The target is nucleoid-associated protein DEALK_16500: MDFSKVKQAMELKQQLDKIQKELAKIIVEAERGPVKVTANGQQKLISITINPEAVIPAKTKQLEDNILKTINDAMEKAKKESSKQMAGMMGGMGLPGLG

The starting design is an 87-residue minibinder: SSKEERKALYLFQTKYATMLLILGNGIPAEEFPKLPPDATLEEIKEGAKRTIEIAREKAEGPAKEMAIRILEEVVKDVEADMAAEAQ

Here is the predicted structure of the unmutated complex.
Amino acid sequence: MDFSKVKQAMELKQQLDKIQKELAKIIVEAERGPVKVTANGQQKLISITINPEAVIPAKTKQLEDNILKTINDAMEKAKKESSKQMAGMMGGMGLPGLG
Amino acid sequence: SSKEERKALYLFQTKYATMLLILGNGIPAEEFPKLPPDATLEEIKEGAKRTIEIAREKAEGPAKEMAIRILEEVVKDVEADMAAEAQ
Repeated sequence: MDFSKVKQAMELKQQLDKIQKELAKIIVEAERGPVKVTANGQQKLISITINPEAVIPAKTKQLEDNILKTINDAMEKAKKESSKQMAGMMGGMGLPGLG
Repeated sequence: SSKEERKALYLFQTKYATMLLILGNGIPAEEFPKLPPDATLEEIKEGAKRTIEIAREKAEGPAKEMAIRILEEVVKDVEADMAAEAQ
């Protein structure tokens, strides 16, 4: 058994687990028109808020489109936050096994 | 070390290299091969190779570099393990 490889794998696991826990606590928010969406850094949706004045039966397709676009915006912000946390880990904590 | 211990390490390395790609580049987890705990050495090798392909297609930056280095080491070690087993 190569103990240095086991140690490197364990250290990577600990760093990634820590980042996963931190991402769960980070909140991102997106807004388009009457729609606001929040999610966490793990890309889990938390809330969708719709201005009641935008709830018009004749315009349901427009509202659906805004909801989808706002969700996608929130997901992109969550992905950027994850990449930011990963960059910080790799730049600041060292990268055992990368040589 | 036993074959079971070596396989556990290969699976562990592959899992965390995949996590680097998911978290560092936003690649959906479902794009990556699933390797159960009872995967064979051949299945681990193929899963690691497929993960490298995905990384080369869709990843960039330090997370990609580290993931590919880990996965290439897994492929090399699994191939050596398989060669020793055949003797």

The site is mostly helical. Binder helix 1 lies along the target's N-terminal stretch, from Met1 to Gln20, and its far end reaches target Ser82, Ser83 and Met86. Binder helix 3 meets target Leu12, Met90, Leu95 and Leu98, and its Glu73 and Asp77 form salt bridges with target Lys5.

Nothing here was measured; both the structures and the binding effects are computational predictions. Every swap is in the binder, and each mutant is built on and compared with the current lead, initially the starting design.

## Mutant 1: position 63

With p.Ala63Glu, predicted affinity is essentially unchanged. Ala63, on helix 3, only grazes target Met90, whereas the longer glutamate rests against both Met86 and Met90. The added contact may be offset by the cost of putting a charge beside greasy side chains. The swap is not kept.

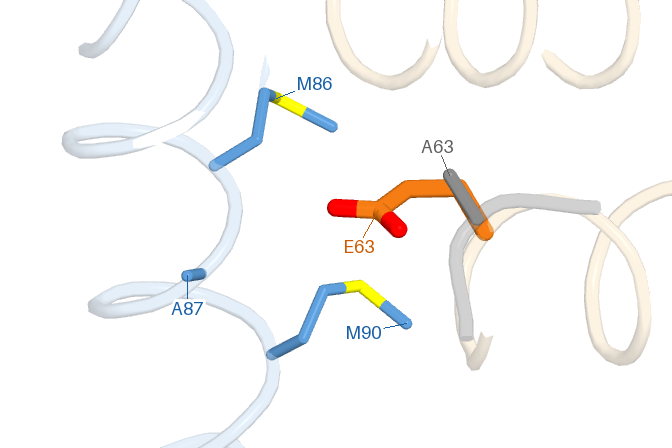
p.Ala63Glu, with the old side chain gray, the new one orange, and target Met86, Ala87 and Met90 blue. These views use one predicted model apiece and draw its polar contacts as dashes; only those that persist from model to model count as bonds in the text.

## Mutant 2: position 16

The swap p.Tyr16Ile is predicted to strengthen binding. On helix 1, tyrosine lies against target Leu12, Lys13 and Leu16, while isoleucine sits on Ala9, Leu12 and Lys13. Nearby, binder Met19 gains target Lys13, and binder Leu23 gains target Leu16. A compact, branched hydrophobe probably lets the helices settle together better than a large ring does. This becomes the current lead.

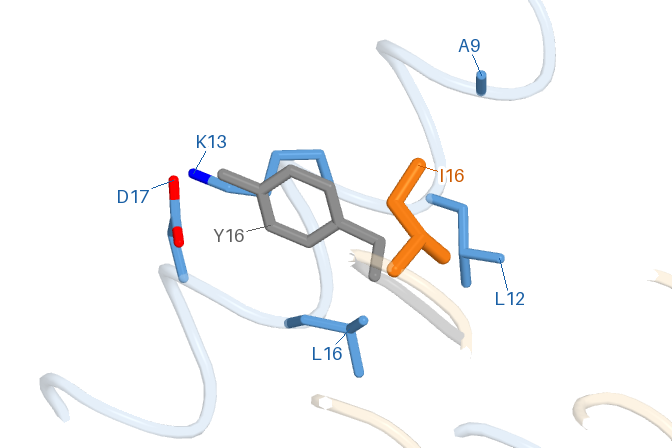
p.Tyr16Ile among target Ala9, Leu12, Lys13, Leu16 and Asp17.

## Mutant 3: positions 9 and 77

Computed binding goes down sharply with p.Leu9Ile/p.Asp77Ile. In the current lead, Leu9 touches target Val6 and Asp77 pairs with target Lys5. The mutant cannot be placed reliably on the target, so there are no new contacts to read. Isoleucine cannot form a salt bridge, but altered packing at position 9 could also contribute.

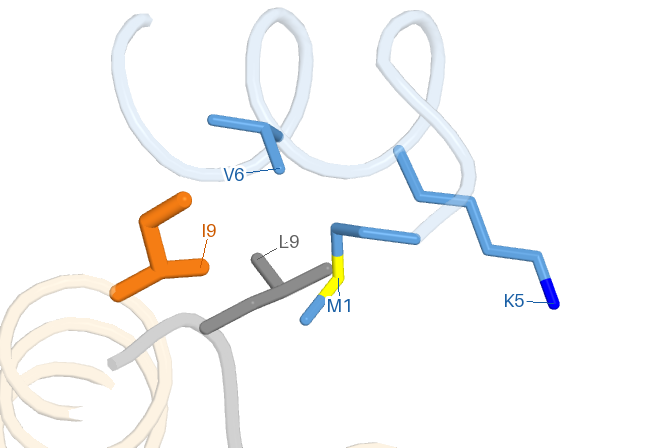
p.Leu9Ile beside target Met1, Lys5 and Val6.

## Mutant 4: positions 9 and 12

The pair p.Leu9Pro/p.Phe12Tyr is expected to hurt badly, and no dependable complex emerges. Both positions are on helix 1, where Leu9 meets target Val6 and Phe12 covers target Ala9, Met10 and Lys13. Proline may distort the helix, while tyrosine adds a hydroxyl to a largely nonpolar contact. Either could be responsible.

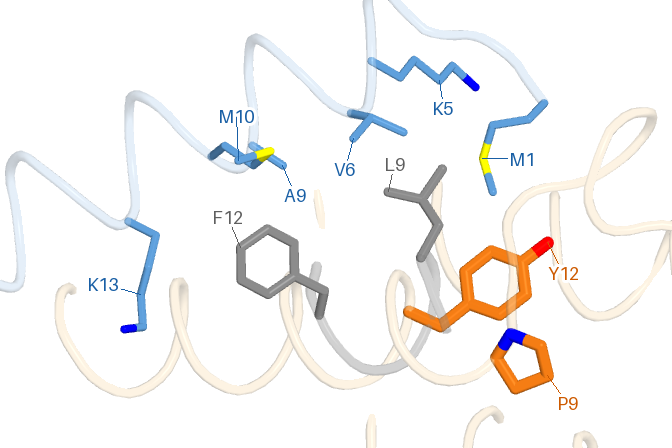
p.Leu9Pro/p.Phe12Tyr overlaid on the earlier pose, near target Val6, Ala9, Met10 and Lys13.

## Mutant 5: positions 23 and 26

For p.Leu23Lys/p.Gly26Glu, predicted affinity falls steeply, and the binding geometry is uncertain. Binder Leu23 normally contacts target Leu16 and Met86, with a backbone hydrogen bond to Ser82. Gly26, in the following loop, skims target Gln43 and Lys79. A charge at 23 may suit those hydrophobic partners poorly, and the loop may need glycine's flexibility.

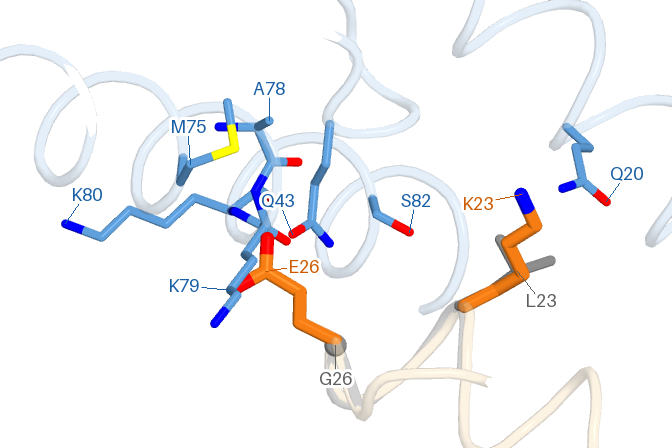
p.Leu23Lys/p.Gly26Glu placed on the earlier pose, with target Gln20, Gln43, Lys79 and Ser82.

## Mutant 6: positions 1 and 62

Predicted affinity rises with p.Ser1Trp/p.Pro62Arg. The current lead's Ser1 has no stable partner, but tryptophan covers target Met1, Phe3 and Val6 and hydrogen-bonds to the Met1 backbone. Binder Arg6 and Leu9 also pick up target Met1, while binder Glu5 loses it. Arg62 touches target Met90, as proline does. The visible gains are at the N-terminus, though neither swap is tested alone. Both are carried forward.

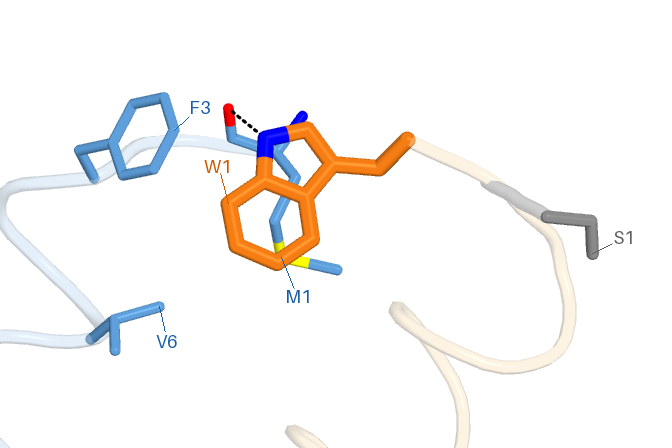
p.Ser1Trp with target Met1, Phe3 and Val6, the old binder superimposed on the new pose.

## Mutant 7: positions 23 and 77

Together, p.Leu23Arg/p.Asp77Asn are predicted to weaken binding greatly. No trustworthy pose results, so the explanation is inferred from the old contacts. Arginine puts a charge where leucine meets target Leu16 and Met86. Asparagine keeps roughly the shape of Asp77 but lacks the charge that pairs with target Lys5.

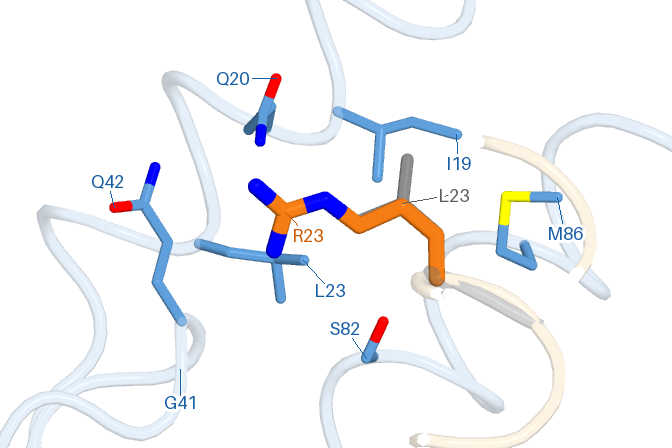
p.Leu23Arg overlaid on the earlier pose, near target Ile19, Gln20, Ser82 and Met86.

## Mutant 8: positions 16 and 77

With p.Ile16Trp/p.Asp77Trp, computed binding goes far down, and the binder finds no convincing position. Ile16 fits against target Ala9, Leu12 and Lys13, where an indole may be too bulky. The second tryptophan removes a salt bridge to target Lys5, so crowding is only one candidate cause.

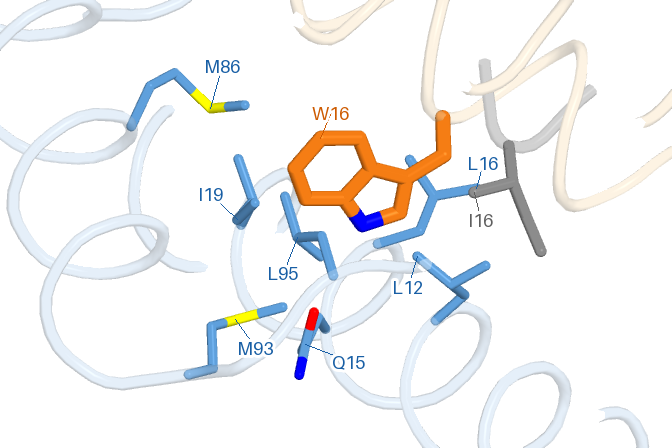
p.Ile16Trp with target Leu12, Gln15, Leu16 and Met86.

## Mutant 9: positions 63 and 69

A large fall in predicted affinity follows p.Ala63Gln/p.Arg69Met, both on helix 3. Arg69 hydrogen-bonds to the backbone of target Leu98 and touches Gly99; methionine simply leans on Leu98. Gln63 reaches target Met86 in place of alanine's glancing contact with Met90, and binder Met66 loses target Leu12. The lost bond and packing may both matter, but they hardly explain so large a drop.

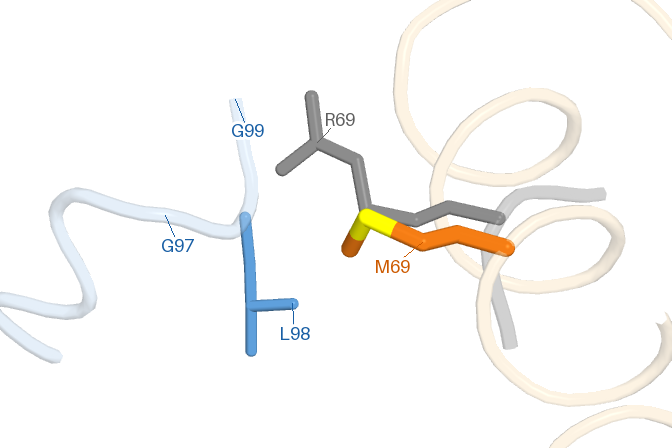
p.Arg69Met next to target Gly97, Leu98 and Gly99.

## Mutant 10: positions 12 and 20

The combination p.Phe12Leu/p.Leu20Phe is expected to help. Leucine at 12 retains the contacts with target Ala9, Met10 and Lys13. At 20, leucine reaches only target Leu16, whereas phenylalanine spans target Leu12, Met86, Met89 and Met90. Flexible methionines pack well around aromatic rings, which plausibly explains the gain, although the swaps are not separated.

The neighbours adjust too. Binder Leu9 gains target Lys5, binder Ile16 takes over target Leu16 from binder Leu23, and binder Met66 leaves target Leu12 and Met90. This mutant is now the current lead.

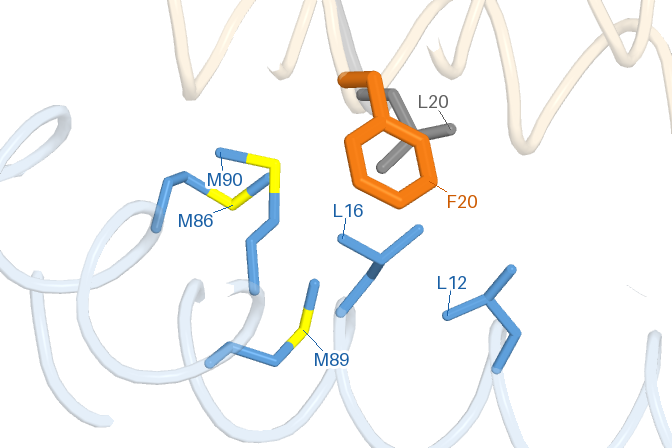
p.Leu20Phe among target Leu12, Leu16, Met86, Met89 and Met90.

## Mutant 11: positions 12 and 77

Binding is predicted to weaken severely with p.Leu12Trp/p.Asp77Gly, which yields no reliable complex. Tryptophan may be too large for the spot over target Ala9, Met10 and Lys13, even though phenylalanine fits there. Glycine gives up the salt bridge to target Lys5 and could loosen helix 3.

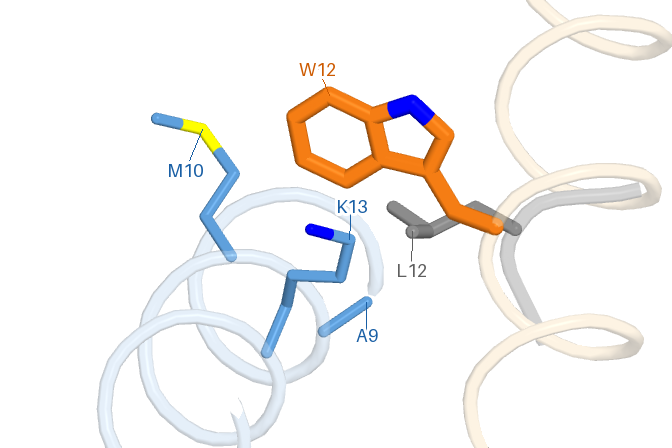
p.Leu12Trp beside target Ala9, Met10 and Lys13.

## Mutant 12: positions 16 and 26

Predicted affinity drops a long way for p.Ile16Met/p.Gly26Thr, and the pose is unresolved. Ile16 contacts target Ala9, Leu12, Lys13 and Leu16, a surface that a longer, floppier methionine may fit less well. Gly26 only brushes target Gln43 and Lys79, so any cost from threonine might come through loop shape or crowding.

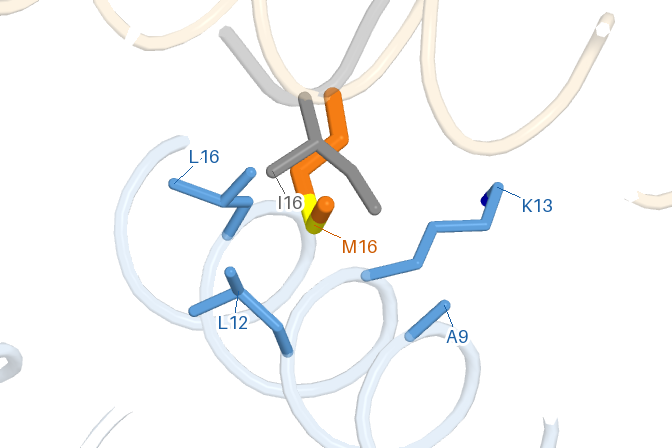
p.Ile16Met with target Ala9, Leu12, Lys13 and Leu16.

## Mutant 13: positions 20 and 70

The swaps p.Phe20His/p.Ile70Phe are expected to hurt a great deal, and leave no credible docking arrangement. Histidine brings polar nitrogens to the position facing target Leu12, Met86, Met89 and Met90, where burying them is probably costly. On helix 3, Ile70 touches target Leu98, and a ring there might disturb the packing.

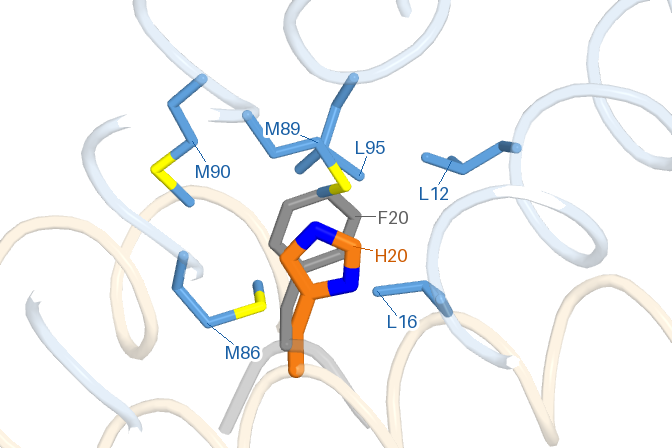
p.Phe20His amid target Leu12, Leu16, Met86, Met89 and Met90.

## Mutant 14: positions 63 and 69

Computed binding holds about level with p.Ala63Val/p.Arg69His. Valine, like alanine, scarcely reaches target Met90. Arg69 now only grazes target Pro96, while histidine rests on Leu98. Changes elsewhere seem to cancel: for example, binder Met66 regains target Met90, but binder Phe20 loses target Leu12. The current lead stays.

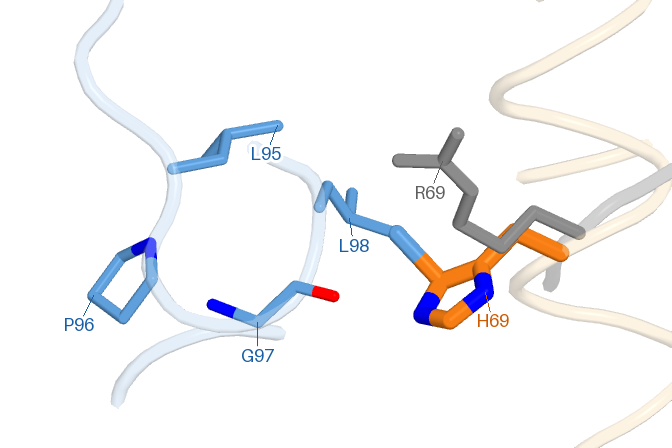
p.Arg69His by target Leu95, Pro96, Gly97 and Leu98.

## Mutant 15: positions 20 and 73

With p.Phe20Tyr/p.Glu73Phe, predicted affinity falls heavily. Tyr20 keeps target Met86, Met89 and Met90 but loses Leu12. Phe73 touches target Gly99 instead of forming glutamate's salt bridge with target Lys5. A hydroxyl in a greasy patch and a missing charge pair are both plausible penalties.

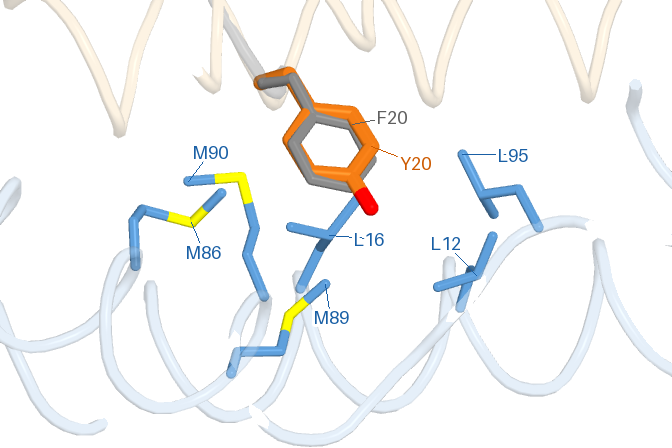
p.Phe20Tyr with target Leu12, Met86, Met89 and Met90.

## Mutant 16: positions 15 and 20

Little changes in predicted binding with p.Lys15Thr/p.Phe20Met. Threonine largely withdraws from the contact Lys15 makes with target Lys13. Met20 meets target Leu16 and Met86, a smaller patch than the ring covers, but binder Met66 recovers target Met90 and perhaps compensates. Another nonpolar side chain thus appears tolerable at 20. Neither swap is adopted.

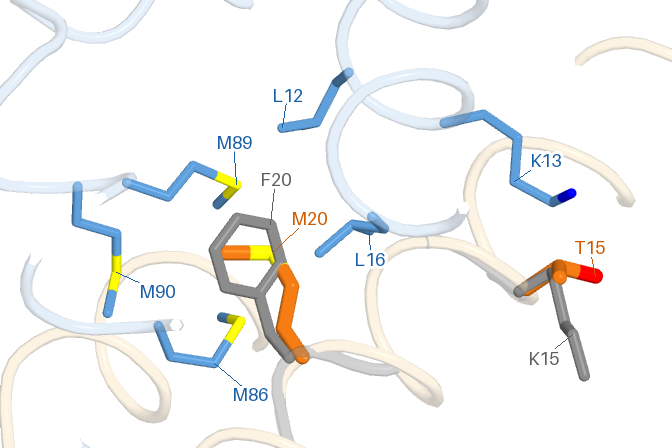
p.Lys15Thr/p.Phe20Met near target Lys13, Leu16, Met86 and Met90.

## Mutant 17: positions 1 and 19

Computed binding goes up with p.Trp1Ser/p.Met19Arg. Met19 lies against target Lys13 and Leu16. Arginine keeps the Leu16 contact while adding a salt bridge to target Asp17 and a hydrogen bond to target Gln20, so its long stem and charged tip seem well matched to this polar edge.

Ser1 holds on to target Met1, including the backbone hydrogen bond, but gives up Phe3 and Val6. Binder Glu5 replaces Arg6 against target Met1, and binder Leu12 loses target Met10 and Lys13. The new polar contacts may outweigh these losses, though arginine is not tested alone. Both swaps enter the current lead.

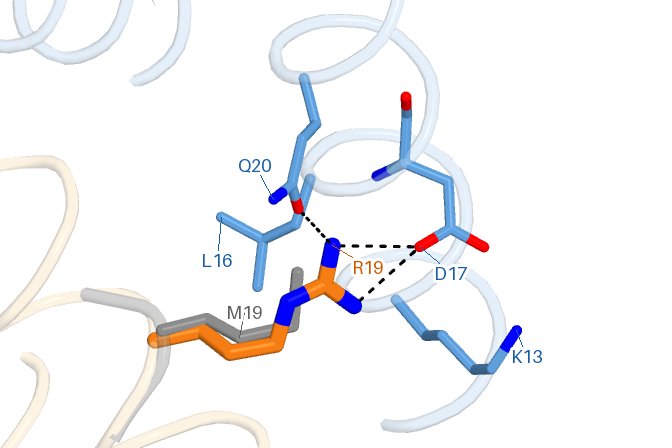
p.Met19Arg with target Lys13, Leu16, Asp17 and Gln20.

## Mutant 18: positions 1 and 16

The pair p.Ser1Thr/p.Ile16Met is predicted to weaken binding. Threonine loses serine's hold on target Met1. Met16 keeps target Leu12 and Lys13 but trades Ala9 for Leu16, while binder Leu12 regains target Met10. This fits a preference for a compact residue at 16, although the released N-terminus could also account for it.

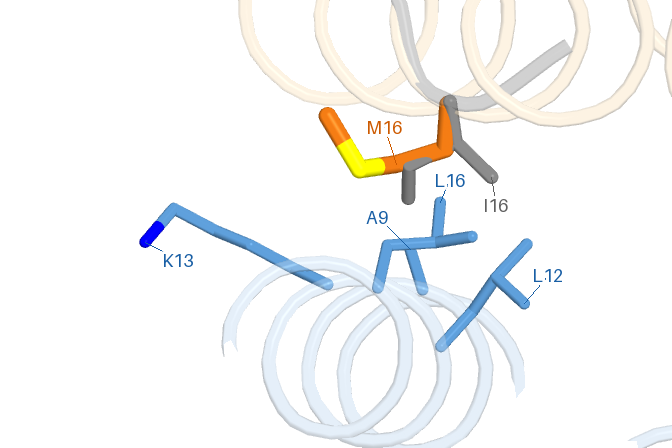
p.Ile16Met alongside target Ala9, Leu12, Lys13 and Leu16.

## Mutant 19: positions 19 and 23

Predicted affinity falls with p.Arg19Glu/p.Leu23Ile. Glu19 finds a salt bridge with target Lys13, but loses arginine's bonds to target Asp17 and Gln20 and sits near Asp17's like charge. Ile23 preserves the contacts with target Ser82 and Met86 and adds target Ile19 and Gln20. Elsewhere, gains include a backbone hydrogen bond from binder Gly26 to target Gln43, while binder Phe20 and Ala63 lose target Met89 and Met90, respectively. Charge repulsion is a reasonable but unproven explanation, and neither swap is kept.

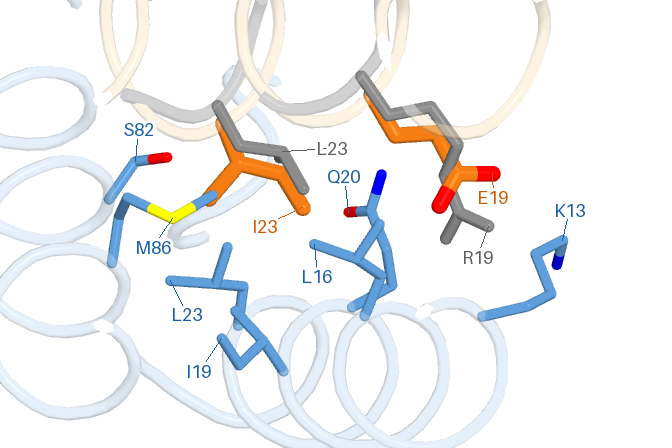
p.Arg19Glu/p.Leu23Ile with target Lys13, Leu16, Ile19, Gln20, Ser82 and Met86.

## What the target wants

The best design overall is mutant 17: SSKEERKALYLLQTKIATRFLILGNGIPAEEFPKLPPDATLEEIKEGAKRTIEIAREKAEGRAKEMAIRILEEVVKDVEADMAAEAQ

It carries p.Phe12Leu/p.Tyr16Ile/p.Met19Arg/p.Leu20Phe/p.Pro62Arg, with position 1 back to serine. Its predicted binding is far better than that of the starting design, and the interface is modelled with confidence.

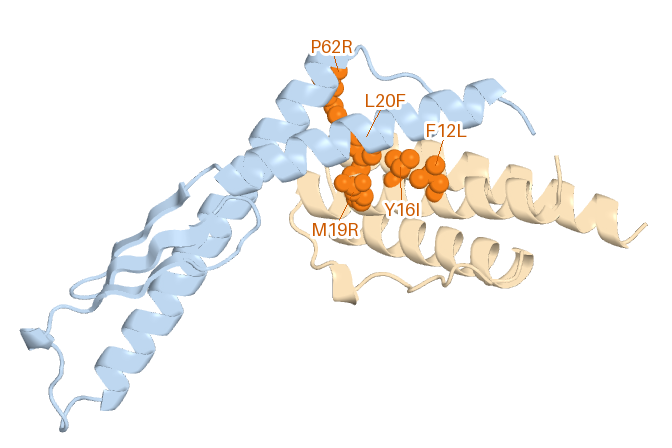
The final complex, with the target pale blue, the binder pale orange and side chains that differ from the start as orange spheres.

The predictions favor a nonpolar face on binder helix 1, with leucines at 9, 12 and 23, a compact isoleucine at 16, and a hydrophobe at 20. There, phenylalanine reaches target Met86, Met89 and Met90, and methionine also appears acceptable. Only the gain from Ile16 is isolated by a single swap; the other preferences are inferred from pairs.

Around that face, they favor complementary charges: binder Arg19 for target Asp17 and Gln20, and binder Glu73 and Asp77 for target Lys5. Backbone hydrogen bonds from binder positions 23 and 24 to target Ser82 and Ser83 secure the end of helix 1, while binder Arg62, Ala63 and Met66 cover target Met90 and Leu95.

The same predictions argue against losing either acid, or placing proline at 9, tryptophan at 12, longer or bulkier residues at 16, an acid at 19, polar rings at 20 or a positive charge at 23. They also favor leaving Gly26 alone. Extra contact by itself, as with Glu63, need not improve predicted binding.